Client: The target is sialate O-acetylesterase from Cytophagia.

Target sequence: MKKHLLLGLLLLSSTGLWAQIDKFEKEIKAYESQDSLAMPAKNLRLFFGSSSFRLWKSFNQDMAAYPSINRGFGGSTLEEALYYFDRMVLKYQPAWVFMYEGDNDLAKGQSPEFIAQEFVEFSKRLKEKLPNTKLVFIAARPSLARIAMLDKQKDLNGRIQQIIAKEKGRFYIDMQSPFFRADGSLMDDIFVADRLHLNEKGYQLFVKQIHEFIQKHP

Starting minibinder: MLTKEKFEKYTKAEKKGVYLNAFVEVLREYGYDFDEEDWGEGLENILEELFEKFANIPFDEGGEAHLKKIKEEMKKYIDEELEEEEEEEK

The two are predicted to dock like this:
Amino acid sequence: MKKHLLLGLLLLSSTGLWAQIDKFEKEIKAYESQDSLAMPAKNLRLFFGSSSFRLWKSFNQDMAAYPSINRGFGGSTLEEALYYFDRMVLKYQPAWVFMYEGDNDLAKGQSPEFIAQEFVEFSKRLKEKLPNTKLVFIAARPSLARIAMLDKQKDLNGRIQQIIAKEKGRFYIDMQSPFFRADGSLMDDIFVADRLHLNEKGYQLFVKQIHEFIQKHP
Amino acid sequence: MLTKEKFEKYTKAEKKGVYLNAFVEVLREYGYDFDEEDWGEGLENILEELFEKFANIPFDEGGEAHLKKIKEEMKKYIDEELEEEEEEEK
């Protein structure tokens, strides 16, 4: 009987609800503490977004040829990206912002239209505060856990791609097509056990797309 | 929107993903919000149990109605587990 396993999961997760706001602030303050010890250089590539950046353990190795900084924090949405803009974007004076947000937003029930408007607000604030900084939106990627959201992900990614096409200094990385097999099925050996976050093989595909973009936009 | 046609074309791994997502959504309604560190090896056993238990729920109207039925059965499953725990604590 596996009832103790389910109950164990429920007990472990219940503390997460009460600490979710504290968890974001705790992660952000940890980055601020790192900055106090060794402030990153200006004009780097800032990777700002959710768990795909936070869990990118090989980031320093993968990005060794492309001076970059990782400021991913788990479970974030565009709302948190906007909230932490001054502390985690403006502070670093980056040459590029690579954003990975939108997937958690969809999972929380926000519409593609609403999320795209939050992207417009982020892009507008970036232009006002850091007019020379370029912004790259990395498409909300597919996952087995969220495969039923694929149409909403495509809708969101398409809306943002149309917004980007009308502006200078705004760019789009396709992070959907590399994860599908030729028969149209999603690769199933690229995720860790939660079927949401990438394993090492999944990150190789993720990194390849980012490297190809950077090489085309030196 | 999930349709019967889309769901029937999913691989086994994709169908398990649908049930995983539905389970996570139900747990959030109970006040539990899992992060990526909560997803361990034991979750695979729960997902297999849910897949077997709910695979026979009829797909009678459309994807949203089917998901609603799955979530209702998942709530019953959770309620039964919580009631059993309360009885053991007495």

Consultant: Every structure here, and every gain, loss or lack of change, is computed rather than measured.

Client: What does A13D+G31Y do to the binder?

Consultant: Binder Ala13 rests against target Leu144 and Asp188, and loop residue Gly31 grazes target Leu17. The mutant ranks far lower, with no reliable pose. Aspartate may be repelled by target Asp188, though the bulky tyrosine could also be responsible.

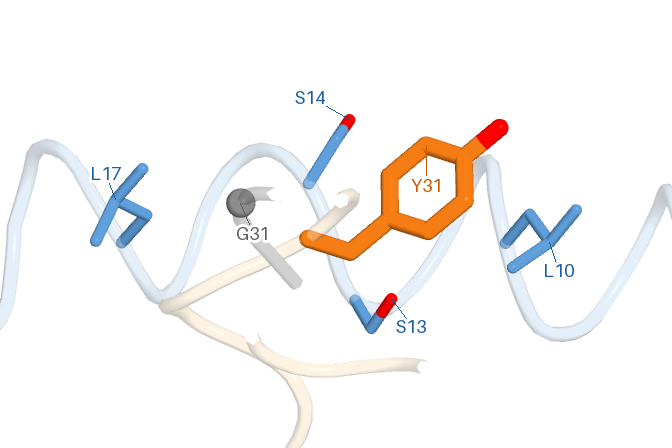
G31Y on the earlier pose, with the old residue gray, the new orange, and target Leu10, Ser13, Ser14 and Leu17 blue. Dashes in these pictures mark polar contacts in a single prediction; the text counts only contacts that most of the models share.

Client: And K6Y+D38N?

Consultant: Lys6, in the binder's first helix, forms a salt bridge with target Asp151; Asp38 brushes target Leu9 and Ser13. The pair is predicted to impair binding severely. Placement becomes uncertain, perhaps because tyrosine cannot supply the bridging charge.

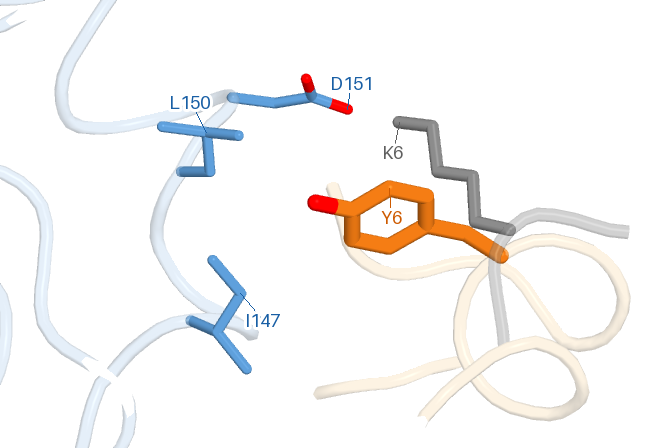
K6Y beside target Ile147, Leu150 and Asp151.

Client: What about A13V+E88F?

Consultant: Ala13 meets target Leu144 and Asp188, while Glu88, in the binder's fourth helix, pairs with target Lys3. This mutant is far inferior by the score and has no dependable pose. Valine may crowd the site, or the lost salt bridge may matter.

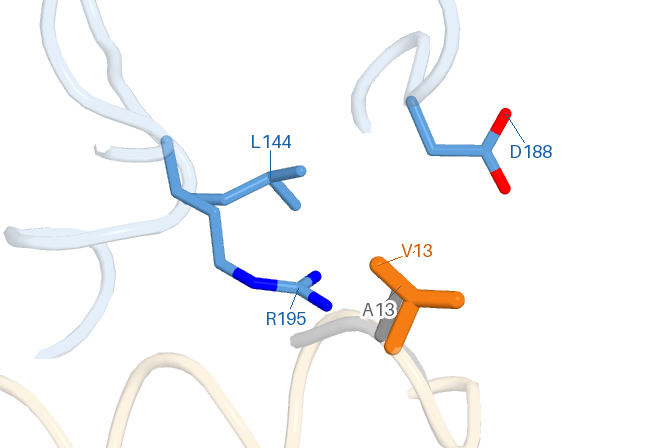
A13V beside target Leu144, Asp188 and Arg195.

Client: How does Y10F+A13S+R28M fare?

Consultant: Loop residue Tyr10 lies against target Ile147, Ala13 against target Leu144 and Asp188, and binder Arg28 has no stable partner. It ranks lower, again without a trustworthy pose. Every Ala13 replacement has accompanied a loss, suggesting a snug site, but none is tested alone.

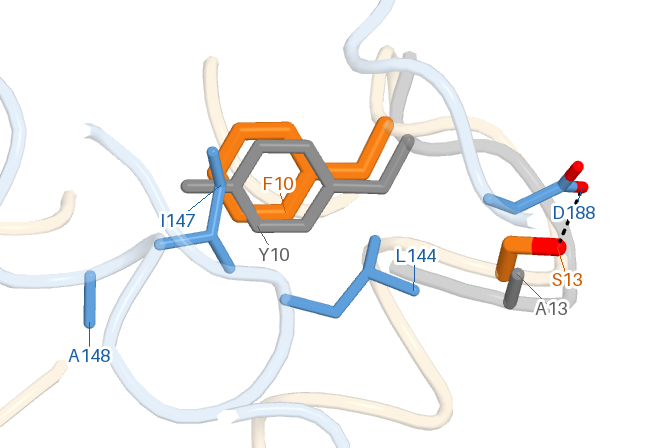
A13S and Y10F with target Leu144, Ile147, Ala148 and Asp188.

Client: And E36F+I78L?

Consultant: Loop residue Glu36 touches target Leu55; Ile78, in the binder's fourth helix, makes no lasting contact. The mutant ranks higher and replaces the start as the working design. Phe36 lies against target Asp194 and Leu196, and Leu78 skims target Leu6. Either could help by burying nonpolar surface.

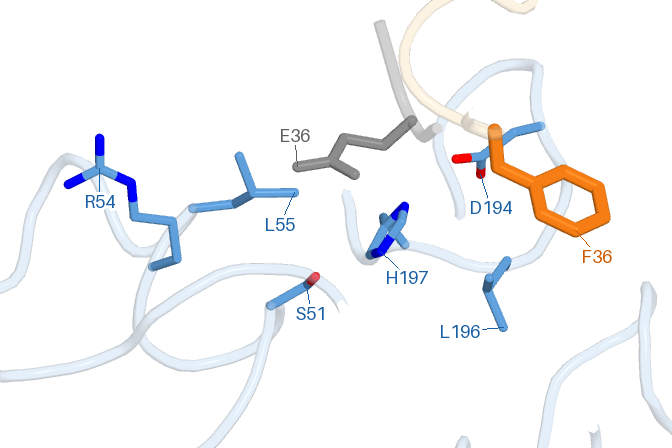
E36F among target Arg54, Leu55, Asp194 and Leu196.

Client: What happens with L20V+N45E?

Consultant: Leu20, in the binder's second helix, leans on target Arg195; Asn45, in its third, has no regular partner. These substitutions are predicted to improve binding, and both are kept. Val20 retains the contact, Glu45 grazes target Leu5, and binder Glu14 gains target Ile147. Such small differences leave the cause unclear.

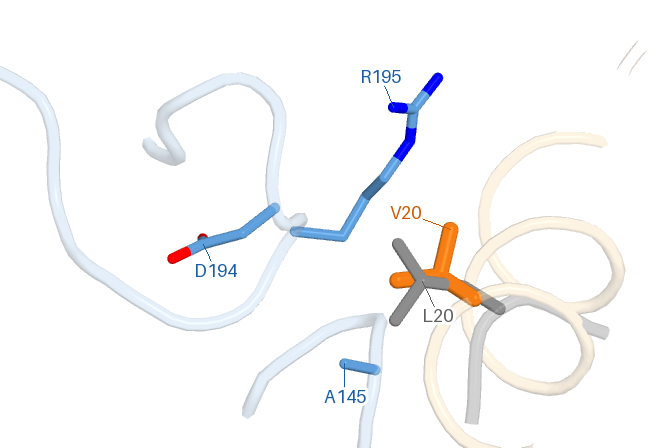
L20V near target Ala145, Asp194 and Arg195.

Client: What about Y10W+E44W?

Consultant: Tyr10 contacts target Ile147, and Glu44 forms a salt bridge with target Arg195. The mutant ranks far below the working design and cannot be placed reliably. The large indole rings may not fit, and a complementary charge is gone.

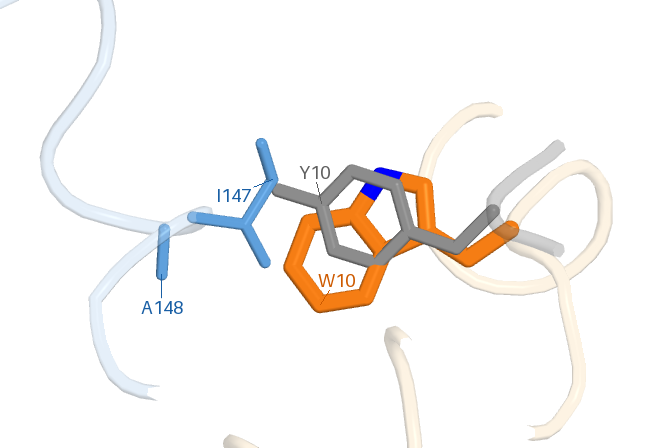
Y10W on the earlier pose, beside target Ile147 and Ala148.

Client: And Y10L+F36E+G42L?

Consultant: Tyr10 touches target Ile147, Phe36 meets target Asp194 and Leu196, and Gly42 brushes target Leu5. It ranks about level, so the working design stays. In a shifted pose, Leu10 keeps its partner, Leu42 has none, and Glu36 bridges to target Arg54 while approaching the like-charged target Glu27. Gains and losses may cancel, so binder Phe36 seems replaceable here.

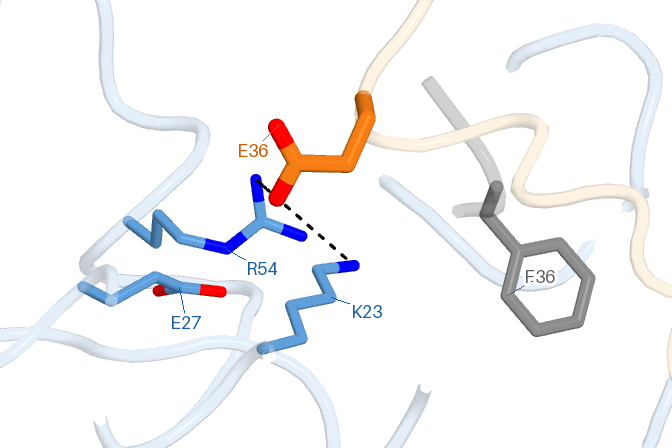
F36E with target Lys23, Glu27 and Arg54, the old binder overlaid on the new pose.

Client: How about Y10W+T11S?

Consultant: In this binder loop, Tyr10 sits on target Ile147 and Thr11 just reaches target Ser185. The pair is predicted to diminish binding sharply, leaving no credible pose. Tryptophan's second appearance in a large loss suggests it is too big here.

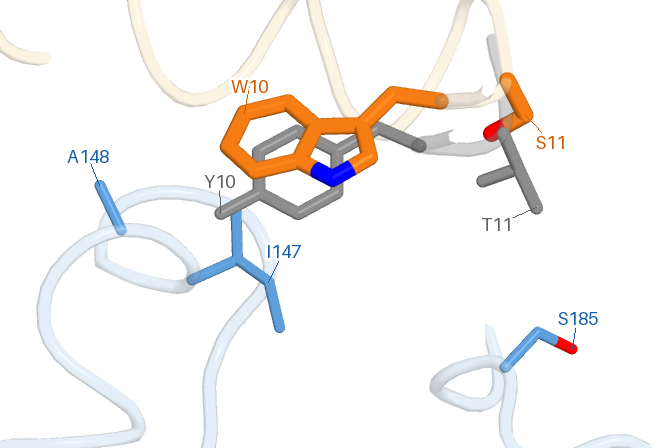
Y10W and T11S on the earlier pose, with target Ile147, Ala148 and Ser185.

Client: What does L2Y+Y10I do?

Consultant: Binder Leu2 and Tyr10 cover target Ala148 and Ile147, respectively. By the score this mutant is far inferior, and its placement is unresolved. Isoleucine branches closer to the backbone than leucine and may fit poorly, but the new tyrosine could equally be at fault.

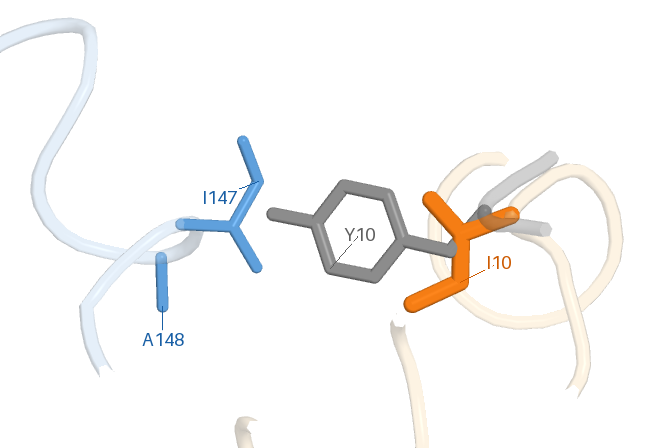
Y10I on the earlier pose, beside target Ile147 and Ala148.

Client: And D38L+W39I?

Consultant: Binder Asp38 now has no lasting contact, while its loop neighbor Trp39 lies across target Ala193 and Asp194. The mutant ranks lower. Neither new side chain holds a contact, and binder Asp35 loses its bridge to target Lys23, although Glu37 gains one to target Lys57. Isoleucine probably lacks tryptophan's reach.

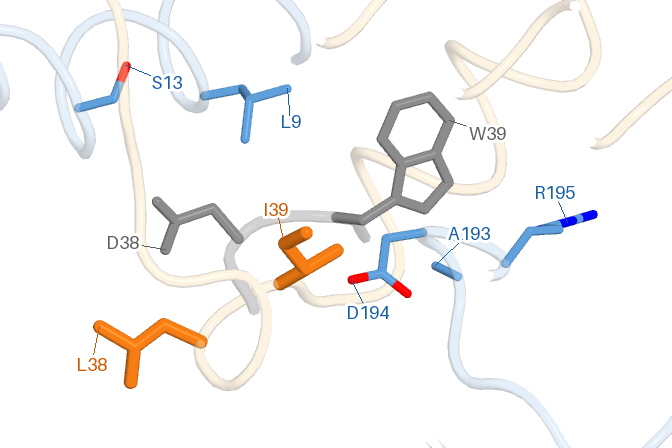
W39I and D38L with target Leu9, Ser13, Ala193 and Asp194.

Client: What about Y10F+G31N+E85I?

Consultant: Tyr10 meets target Ile147, Gly31 skims target Gly16 and Leu17, and Glu85, in the binder's fourth helix, touches target Leu7. This mutant is superior by the score and becomes the working design. Phe10 keeps the contact, so the hydroxyl seems dispensable. Asn31 hydrogen-bonds to the backbone of target Leu9 and touches target Leu10 and Ser13; Ile85 covers target His4 and Leu7. Both the bond and the nonpolar packing may contribute.

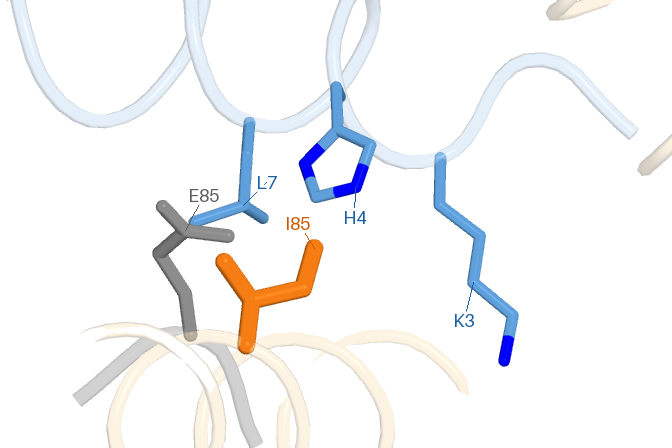
E85I beside target Lys3, His4 and Leu7.

Client: How does D33G+G40N compare?

Consultant: Both are binder loop positions: Asp33 lightly contacts target Ala19 and Gln20, and Gly40 has no consistent partner. Predicted binding is essentially unchanged, so the pair is set aside. Gly33 holds no contact, and Asn40 grazes target Leu6 as binder Leu43 loses it, possibly an even trade.

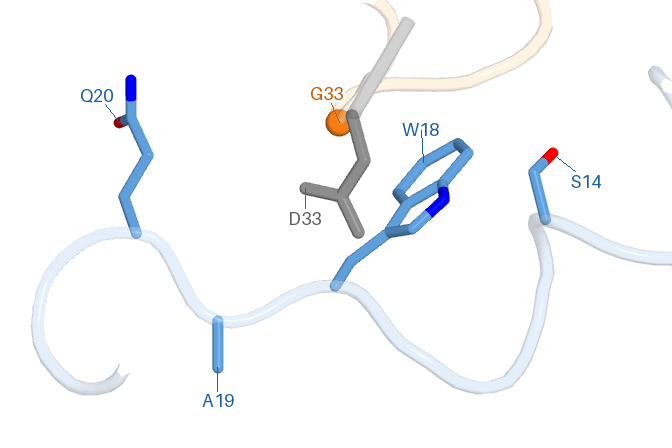
D33G near target Ser14, Trp18, Ala19 and Gln20.

Client: And I46V+I85E?

Consultant: Binder Ile46 now lacks a stable contact; Ile85 rests on target His4 and Leu7. The pair is predicted to impair binding. Val46 reaches target Leu5, Leu6 and Leu9, but Glu85 only skims target Leu7, and binder Phe36 and Trp39 lose some contacts. Glutamate plausibly suits that leucine less well than isoleucine does.

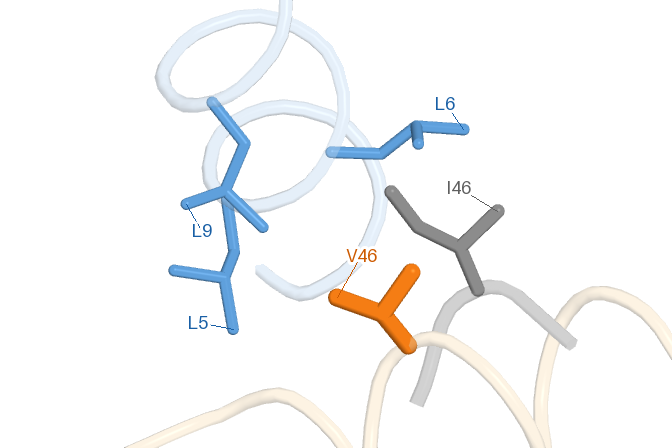
I46V with target Leu5, Leu6 and Leu9, the old binder overlaid on the new pose.

Client: What about D33G+L82I?

Consultant: Asp33 brushes target Ala19 and Gln20, and Leu82, in the binder's fourth helix, presses against target Leu7. The mutant is inferior by the score. The pose moves, neither new residue keeps a contact, and binder Phe36 and Trp39 again lose partners. Since D33G also appears in a neutral mutant, isoleucine's different branching is the likelier cause.

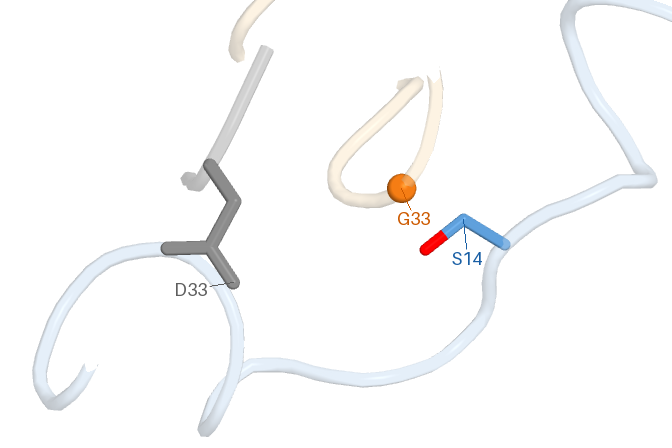
D33G near target Ser14, the old binder overlaid on the new pose.

Client: What happens with G40N+L43A?

Consultant: Binder Gly40 has no regular partner, and Leu43, in its third helix, touches target Leu6. The pair is predicted to boost binding and joins the working design. Asn40 hydrogen-bonds to the backbone of target Leu5. Ala43 still touches target Leu6, now joined by binder Phe23, Leu27 and Phe34. The smaller alanine may let that leucine settle deeper, enabling a bond that Asn40 lacks in the earlier mutant.

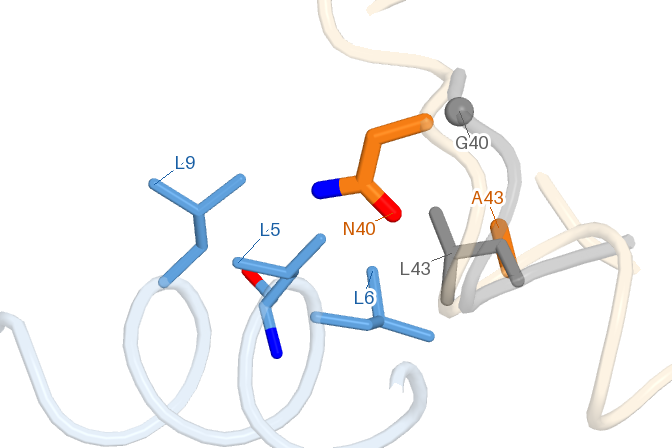
G40N and L43A with target Leu5, Leu6 and Leu9.

Client: And D35E+G42D?

Consultant: Binder Asp35 has no lasting contact, while Gly42 lightly touches target Lys2, Lys3, Leu5 and Leu6. The mutant ranks far lower. Neither new acid engages the target, and binder Lys16, Phe23 and Glu37 lose target Arg195, Leu6 and His197, respectively. Aspartate may disturb the close approach to the leucines, but the contacts do not settle it.

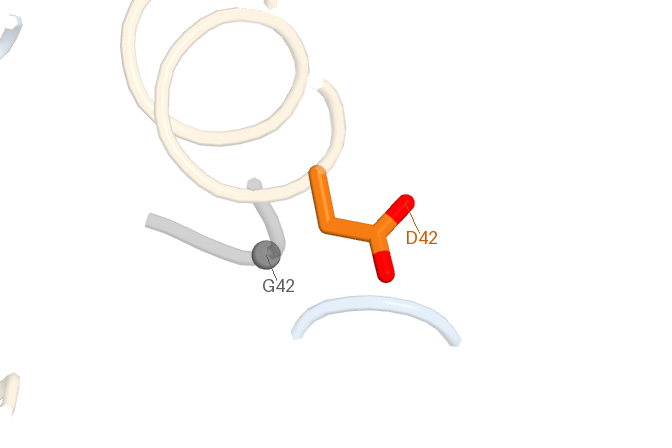
G42D, with the old binder overlaid on the new pose and no target residue close enough to draw.

Client: Which design is best overall?

Consultant: The one carrying Y10F+L20V+G31N+E36F+G40N+L43A+N45E+I78L+E85I. It ranks far higher than the start, with a confidently predicted interface.

Final sequence: MLTKEKFEKFTKAEKKGVYVNAFVEVLREYNYDFDFEDWNEGAEEILEELFEKFANIPFDEGGEAHLKKIKEEMKKYLDEELEEIEEEEK

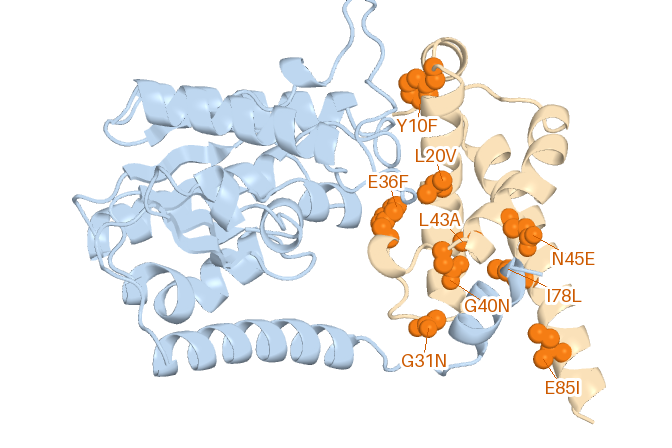
The final complex, with the target pale blue, the binder pale orange and the changed side chains as orange spheres.

Client: What does this target want from a binder?

Consultant: The predictions favor nonpolar cover for the target's N-terminal leucines: binder Phe23, Leu27, Phe34 and a small Ala43 around target Leu6, with binder Leu78, Leu82 and Ile85 along target Leu7 and Leu10. Binder Asn31 and Asn40 add hydrogen bonds to the nearby target backbone.

Elsewhere they favor Phe10 on target Ile147, a compact Ala13 by target Leu144, and aromatic Trp39 and, less certainly, Phe36 around target Asp194. Binder Lys6, Glu37 and Glu44 complement the charges of target Asp151, Arg54 and Arg195.

They argue against replacing binder Lys6, Ala13, Trp39, Glu44 or Leu82, and against tryptophan or isoleucine at binder position 10 or aspartate at 42. Because every mutant combines substitutions, each single-position preference remains an inference.